The target is a putative gamma-glutamylcyclotransferase from a Rhodospirillales bacterium.

Target sequence: MGVTFFFYGTLTDPDVLASVVGRSVPAADRRRACLDGYRRVARDGASYPILVPDPAARVDGVLVSGLDARDRIRLQRFEGPDYWVDRLSVQGPGGRAVTACVFMPQPWVRGSAEPWDLATWRRRHKRRYIARLRAFGMCDPD

Starting minibinder sequence: MTLKEMREKFSKDQFVLSLQKKFIENPDFTKEDLKEAIKILEKIKEENPDFNNPDHDRQAKTLKKEL

Structure prediction before any mutation:
Amino acid sequence: MGVTFFFYGTLTDPDVLASVVGRSVPAADRRRACLDGYRRVARDGASYPILVPDPAARVDGVLVSGLDARDRIRLQRFEGPDYWVDRLSVQGPGGRAVTACVFMPQPWVRGSAEPWDLATWRRRHKRRYIARLRAFGMCDPD
Amino acid sequence: MTLKEMREKFSKDQFVLSLQKKFIENPDFTKEDLKEAIKILEKIKEENPDFNNPDHDRQAKTLKKEL
Repeated sequence: MGVTFFFYGTLTDPDVLASVVGRSVPAADRRRACLDGYRRVARDGASYPILVPDPAARVDGVLVSGLDARDRIRLQRFEGPDYWVDRLSVQGPGGRAVTACVFMPQPWVRGSAEPWDLATWRRRHKRRYIARLRAFGMCDPD
Repeated sequence: MTLKEMREKFSKDQFVLSLQKKFIENPDFTKEDLKEAIKILEKIKEENPDFNNPDHDRQAKTLKKEL
């Protein structure tokens, strides 16, 4: 039985996602979605974002389905101890509500005042980020 | 969070994961940060010879290559 995650940061990029889960995730399993009640901001000292509660805001992201237990373990190891998993109602395709897992920052994680933007991240950071991600052996030796 | 703060806050296994993420995500990770991170990883292994974490050994090798 698979799980569905809502991603709002670097894992929305198919190359980052593939590097973490160890396979290319089909486009049919990656659908646009939106999470109300949060805004996306840059994290202090990082090139990826966090969510901050904001009743007037919303965050565009991606619902990824068909993730198995091993995928969840890999995602949690990638996100590390600064994040925990919550289950939230996300507005999916056609405006339908979908309950999805979402990585939420732990209380000690600080956001900046600066909004975070995927297109800017892709231009400024993606090449280095992917190279470093792969260098740390996201390849599973099995 | 600084490398010292991470070492104080996290368990050995959590530190390894947090360091990996910090290196990947921080565009301003300096050579001094690399040297400090390597020293911490080496000290963890020195103080805990039975510490069995494949990510620790891989990270130590990877960070040394970046110097």

All structures and effects on binding described here come from computation, not experiment.

The first trial makes the changes S18A, E25L and P27I in the binder. On the target, Ser18 touches Pro81, Glu25 rests on Ala46 and hydrogen-bonds to Ser47 and Tyr48, and Pro27 meets His125. The variant is predicted to bind more weakly, so the starting design remains the parent sequence. Ala18 still touches Pro81, but Leu25 gives up the Tyr48 hydrogen bond and Ile27 trades His125 for a backbone bond to the target's Gly45. The loss may arise around this end of helix 2.

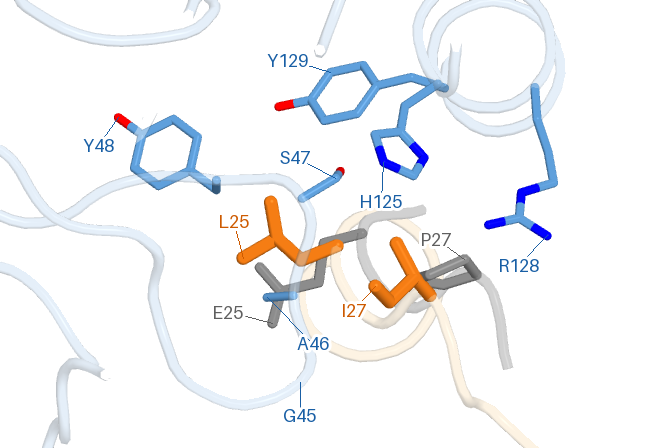
E25L and P27I near target Gly45, Ser47, Tyr48 and His125, with old side chains gray, new ones orange and target residues blue. Throughout, dashed lines are the polar contacts of just the one model drawn; the description keeps to bonds found in a majority of the models.

Trial 2 alters the same positions with S18F, E25T and P27Q, and adds L63V in helix 4, where Leu63 lies against the target's Phe136. The result is a predicted loss. Thr25 keeps its backbone bonds to target Ser47, but Gln27 only grazes the surface and Val63 has no lasting contact. As in trial 1, removing Pro27 may cost both its packing and some loop rigidity.

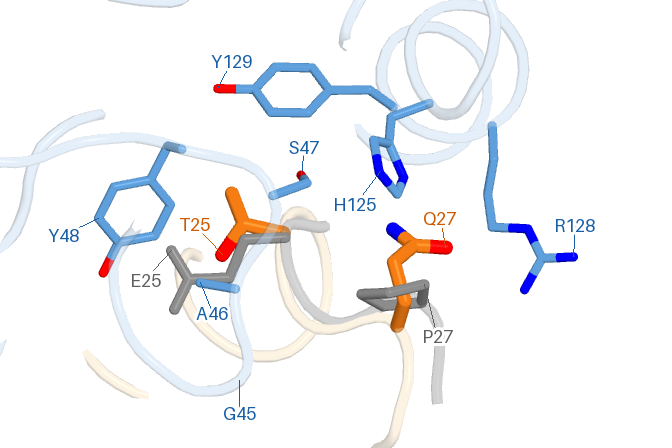
E25T and P27Q beside target Ser47, Tyr48 and His125.

Trial 3 combines K9R, F10K, I24K and R58E. Lys9 and Phe10 share the target's Trp108, and Phe10 also touches its Pro81. Ile24 sits against target Tyr129, Arg132 and Leu133, and Arg58 against Phe136. These changes are expected to reduce affinity greatly, and no reliable complex emerges. Placing charges at two hydrophobic contacts is a plausible cause.

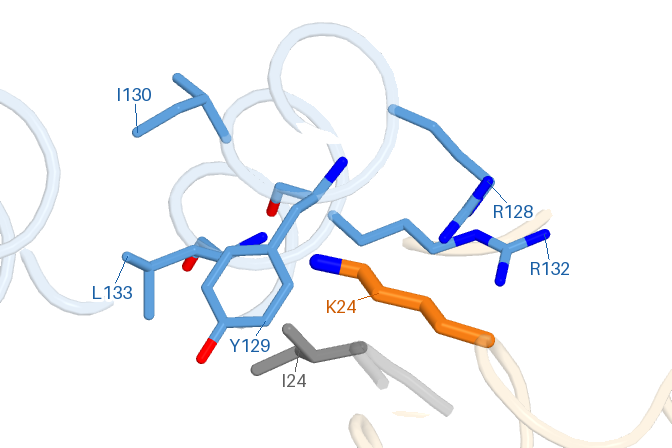
I24K overlaid on the parent's pose, with target Tyr129, Arg132 and Leu133.

Trial 4 introduces M1Q, K21F, F23W and T62F. Met1 touches the target's Trp108, while Lys21 lies along its Tyr48 and Phe78 and forms a salt bridge with Glu79. Phe23 contacts target Arg132 and Phe136, and Thr62 hydrogen-bonds to the Ala135 backbone beside Phe136. A large loss is predicted, with the binder's placement uncertain. Phenylalanine can supply neither the salt bridge nor threonine's hydroxyl, and the larger rings may crowd the interface.

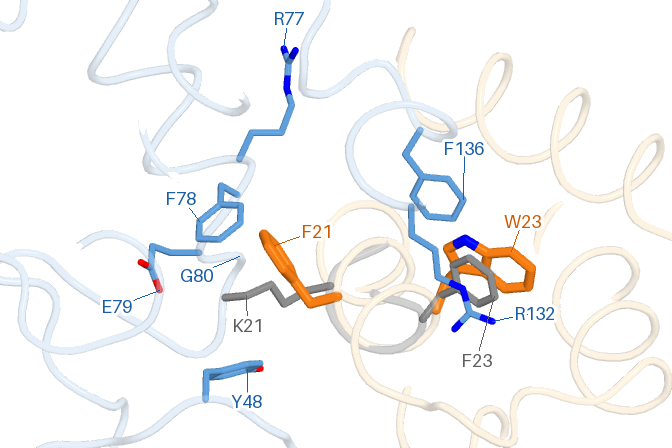
K21F and F23W with target Tyr48, Glu79, Arg132 and Phe136.

Trial 5 tests L17D, K21N, Q59M and T62F. Leu17 leans on the target's Arg77 and Gln59 on its Phe136, while Lys21 and Thr62 make the polar contacts just described. The variant is predicted to bind far more weakly and has no dependable pose. Asparagine is short and neutral, so losing the ion pair with target Glu79 may again contribute.

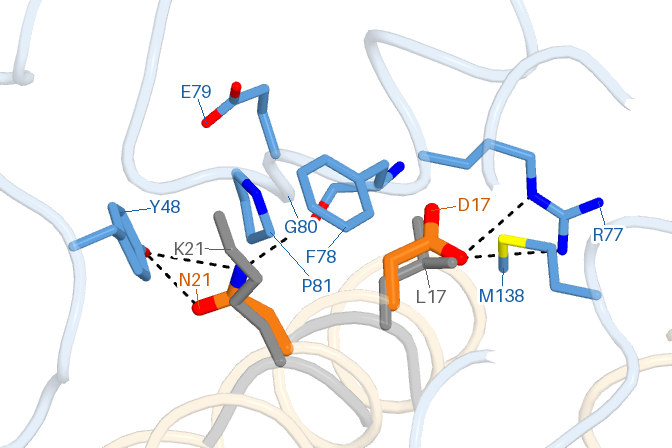
K21N and L17D among target Tyr48, Arg77, Phe78 and Glu79.

Trial 6 pairs L17W with Q20D, replacing neighbors on helix 2 that touch the target's Arg77 and Phe136, respectively. The predicted loss is large, and the model cannot place the binder with confidence. Tryptophan may be too bulky here, or a short, charged aspartate may sit poorly against the aromatic ring.

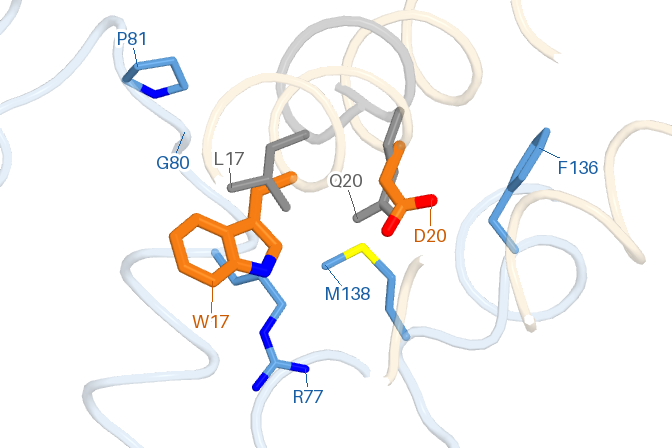
Q20D and L17W near target Arg77 and Phe136.

Trial 7 applies L17F, F23V and I24R to helix 2 residues that contact the target's Arg77, its Arg132 and Phe136, and its Tyr129, Arg132 and Leu133, respectively. The combination is expected to reduce affinity. Arg24 reaches the backbone of target Phe78, but binder positions 23 and 26 both lose their backbone hydrogen bonds to Arg132. A charge at the largely hydrophobic site of Ile24 may disturb how the helix sits.

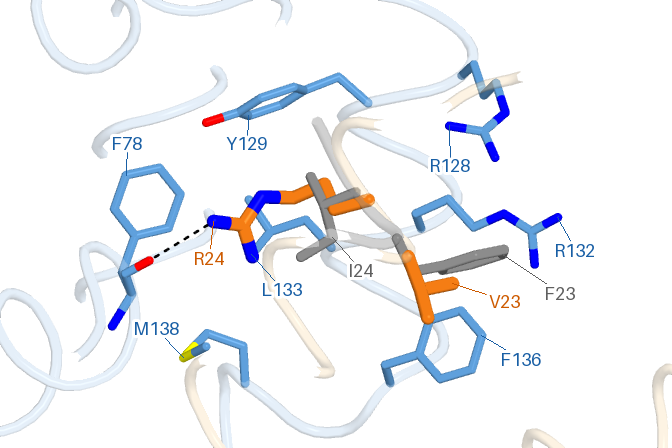
I24R and F23V with target Phe78, Tyr129, Arg132 and Phe136.

Trial 8 consists of S18A, E25S and E66M. Ser18 touches the target's Pro81, Glu25 engages its Ala46, Ser47 and Tyr48, and Glu66 in helix 4 has no stable partner. This variant is predicted to bind much more tightly and becomes the parent sequence. Ser25 keeps the backbone bonds to target Ser47 and rests against Tyr48 and Tyr129, while Met66 adds nonpolar contact with Phe136. The binder's Asn26 and Phe29 now meet Gly45 and Arg132, respectively. A small residue at 25 may let the adjoining loop settle while methionine covers the aromatic ring, although their contributions are not separated.

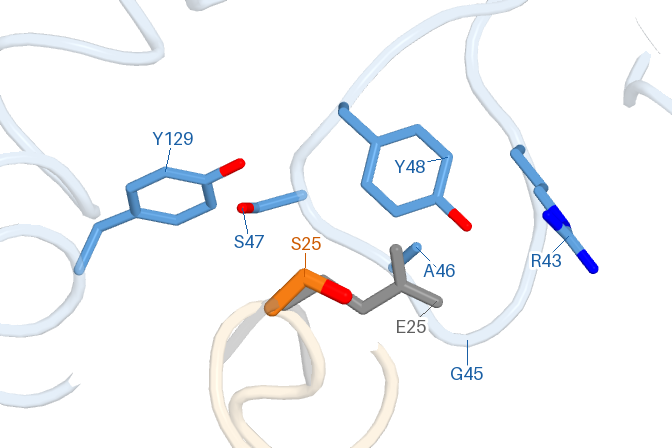
E25S beside target Ala46, Ser47, Tyr48 and Tyr129.

Trial 9 makes F10R and R58V. Phe10 spans the target's Pro81 and Trp108, and in the current parent Arg58 forms a salt bridge with its Asp140. Affinity is expected to fall sharply. Arg10 pairs with target Asp82, but both it and the binder's Lys9 are off Trp108, and Val58 merely touches Phe136. The new ion pair apparently cannot make up for the lost aromatic packing and the broken Asp140 bridge.

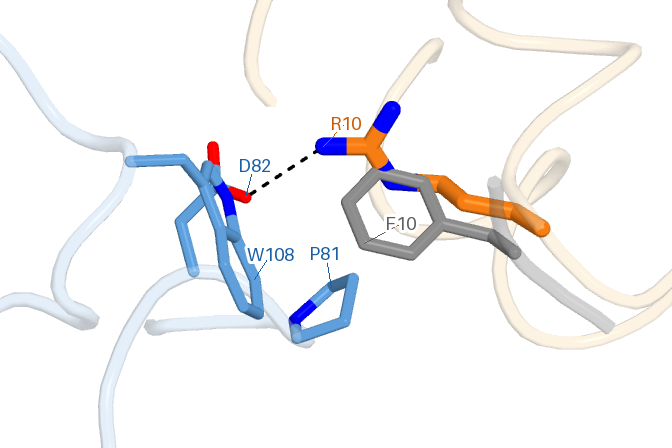
F10R with target Pro81, Asp82 and Trp108.

Trial 10 makes the conservative changes F10Y and L17I, where Phe10 contacts target Pro81 and Trp108 and Leu17 contacts Arg77. The variant is predicted to bind more weakly. Tyr10 hydrogen-bonds to the target's Asp82 and leaves Trp108, while Ile17 keeps Arg77 and adds Pro81. As with arginine, a polar group may draw position 10 away from a more useful partner.

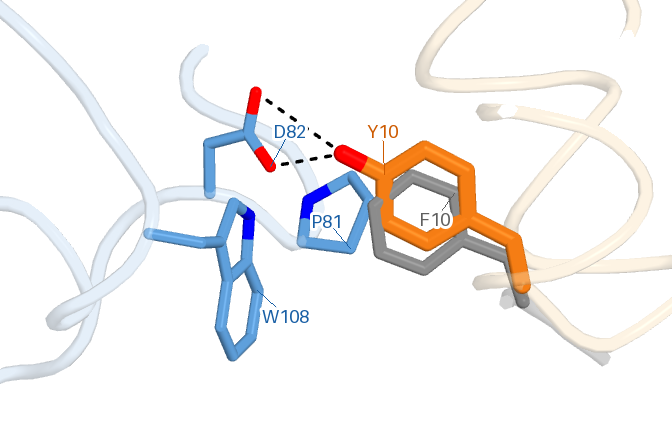
F10Y among target Pro81, Asp82 and Trp108.

Trial 11 brings together K9E, A18I and S25N. On the target, Lys9 touches Trp108, Ala18 touches Pro81, and Ser25 adjoins Ser47, Tyr48 and Tyr129. A large predicted loss follows, with no well-defined binding mode. Larger side chains may fit poorly at 18 and 25, and the charge reversal at 9 could also contribute.

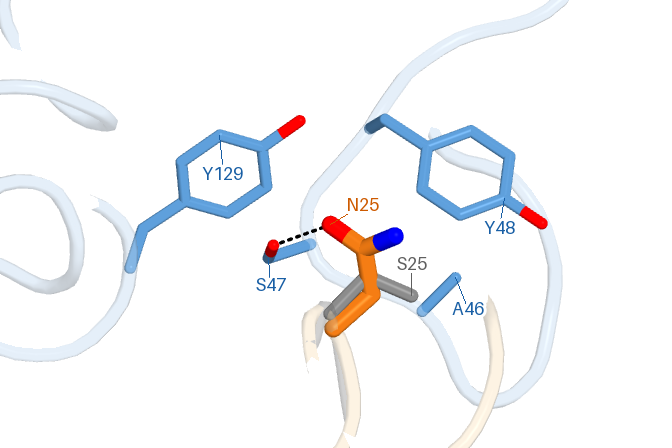
S25N next to target Ser47, Tyr48 and Tyr129.

Trial 12 comprises F10L, Q14R, N26S and Q59L. Phe10 and Gln14 share the target's Pro81, with Phe10 also on Trp108. Asn26 contacts target Gly45 and Arg132, and Gln59 touches Phe136. The changes are expected to reduce affinity. Ser26 hydrogen-bonds to the Gly45 backbone, and Arg14 and Leu59 keep the original partners, but Leu10 no longer reaches Trp108. Hydrophobicity alone may therefore be insufficient at position 10.

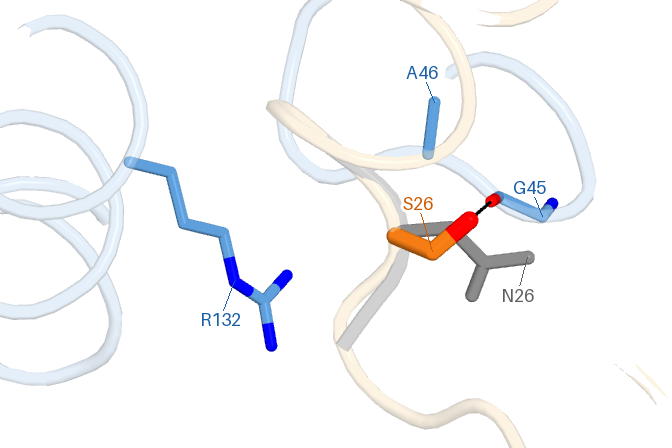
N26S with target Gly45, Ala46 and Arg132.

Trial 13 tests K21L, R58K and Q59F. Lys21 lies along the target's Tyr48 and Phe78 and pairs with Glu79, Arg58 pairs with its Asp140, and Gln59 touches Phe136. Much weaker binding is predicted. Lys58 and Phe59 preserve their positions' contacts, whereas Leu21 retains only Phe78. This points to the loss of Lys21 as the likeliest cause, in line with trials 4 and 5.

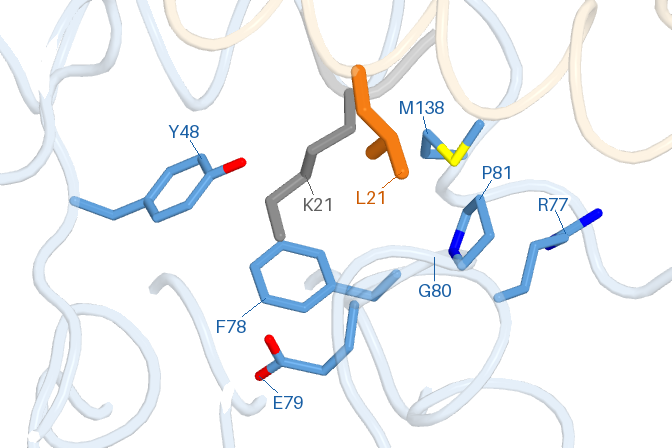
K21L among target Tyr48, Phe78 and Glu79.

Trial 14 introduces F23Q, R58Y and L63E. Phe23 and Leu63 both contact the target's Phe136, Phe23 also bonds through its backbone to Arg132, and Arg58 pairs with Asp140. The outcome is a large predicted loss, without a trustworthy pose. The changes probably make the surroundings of Phe136 too polar while also removing a salt bridge.

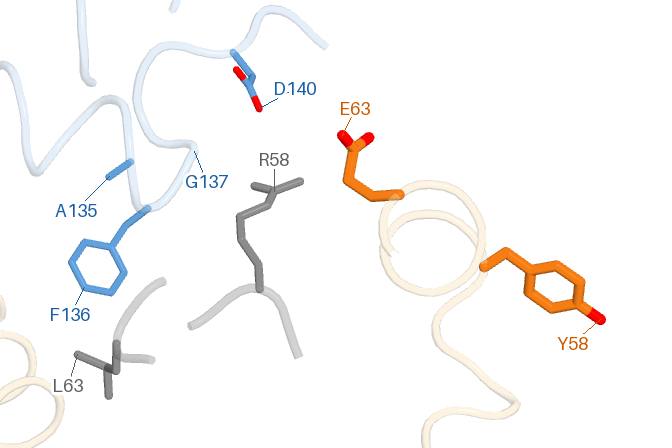
R58Y and L63E overlaid on the parent's pose, with target Phe136 and Asp140.

Trial 15 combines D13E, Q20R, F29L and L63A. Asp13 has no regular target partner, Gln20 and Leu63 touch the target's Phe136, and Phe29 rests on its Arg132. The result is a predicted gain, and all four changes enter the parent sequence. Arg20 lies against target Phe136 and Met138 and hydrogen-bonds to the backbones of Arg77 and Gly137, despite the like charge of Arg77. Glu13 stays clear of the target, and Leu29 and Ala63 make only light contact. Arginine's reach and hydrogen-bond donors offer the likeliest explanation, though it is not tested alone.

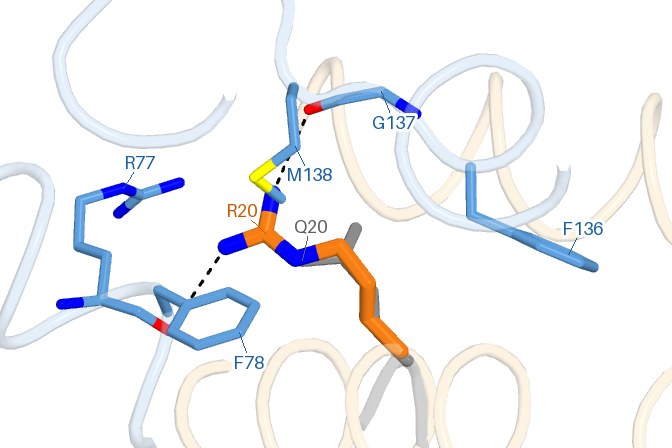
Q20R with target Arg77, Phe136, Gly137 and Met138.

Trial 16 applies I24Y, L29Q and T62F. Ile24 sits against the target's Tyr129, Arg132 and Leu133, Leu29 brushes Arg132, and Thr62 hydrogen-bonds to the Ala135 backbone. The variant is predicted to bind far more weakly. Tyr24 extends to target Phe78 and Phe136, but Phe62 loses the Ala135 bond, and the binder's Lys21, Asn26 and Pro27 slip off Phe78, Gly45 and Ala46, respectively. The added bulk may displace the binder from these neighboring contacts.

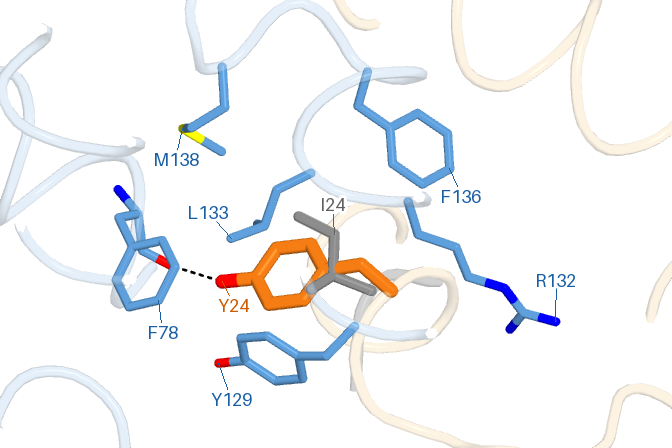
I24Y among target Phe78, Tyr129, Leu133 and Phe136.

Trial 17 makes L17Q, I24V, S25E and L29P. Leu17 touches the target's Arg77, Ile24 its Tyr129, Arg132 and Leu133, and Leu29 lightly its Arg132, while Ser25 bonds to the Ser47 backbone. These changes are expected to reduce affinity substantially. Val24 keeps the same partners, but Gln17 makes only glancing contact, and Glu25 hydrogen-bonds to target Tyr129 while losing Ser47. The following binder loop leaves Gly45 and Ala46 for Arg128, a shift that may account for part of the loss.

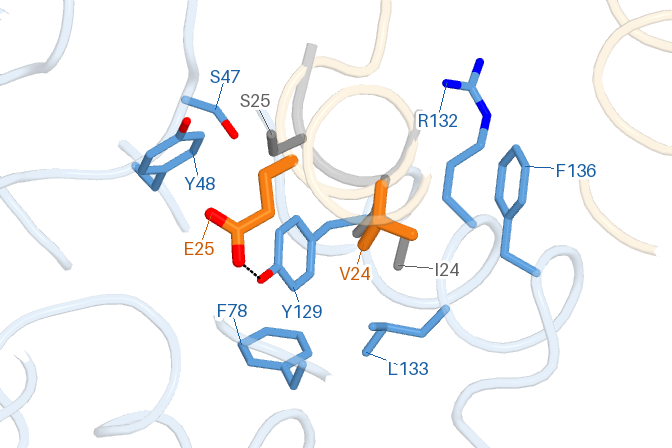
S25E and I24V with target Ser47, Tyr48, Tyr129 and Leu133.

Trial 18 pairs A37G with Q59V. Ala37 in helix 3 has no persistent target contact, and Gln59 touches the target's Phe136. The pair is expected to enhance affinity, and both changes are kept. Gly37 remains off the interface and Val59 stays on Phe136, while the binder's Ile24 gains contact with Phe136 and Met66 with Arg132. A compact nonpolar residue may let the helices close around the ring, although an indirect effect of Gly37 cannot be excluded.

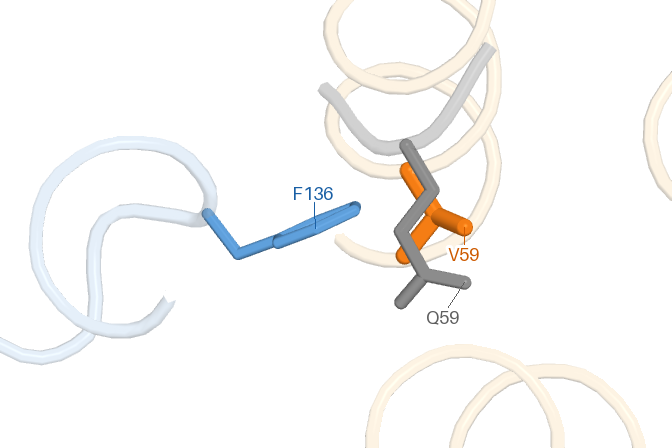
Q59V beside target Phe136.

The trial 18 variant is the best design overall. It carries D13E, S18A, Q20R, E25S, F29L, A37G, Q59V, L63A and E66M, has a confidently modelled interface, and is predicted to bind much more tightly than the starting design.

Final minibinder sequence: MTLKEMREKFSKEQFVLALRKKFISNPDLTKEDLKEGIKILEKIKEENPDFNNPDHDRVAKTAKKML

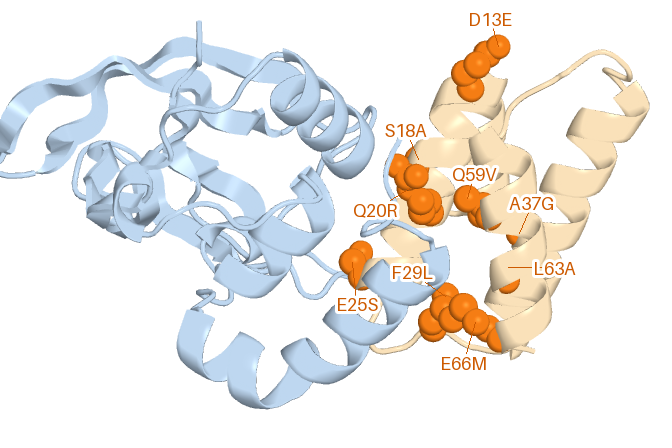
The final complex, with the target pale blue, the binder pale orange and side chains that differ from the start as orange spheres.

Because every trial alters several residues, the preferences at single positions are inferences. The predictions favor a binder that surrounds the target's Phe136 with nonpolar surface from Phe23, Ile24, Val59 and Met66, with Ile24 also fitted against Tyr129, Arg132 and Leu133. Polar anchors border this patch: the binder's Thr62 bonds to the Ala135 backbone, Arg20 to the Arg77 backbone, and Arg58 and Asp55 pair with Asp140 and Arg77, respectively.

Along helix 2, the predictions favor leucine at 17 against target Arg77, and a long, positively charged lysine at 21 that lies over Tyr48 and Phe78 and pairs with Glu79. They also favor small residues at 18 and 25, the latter bonded to the Ser47 backbone, followed by Asn26 and Pro27 against target Gly45, Ala46 and His125. Phenylalanine at 10 is preferred for spanning Pro81 and Trp108. The changes to avoid, by these predictions, are charge or aromatic bulk at 24, a neutral residue at 21, acidic residues facing Phe136, phenylalanine at 62, and polar side chains at 10 that trade Trp108 for Asp82.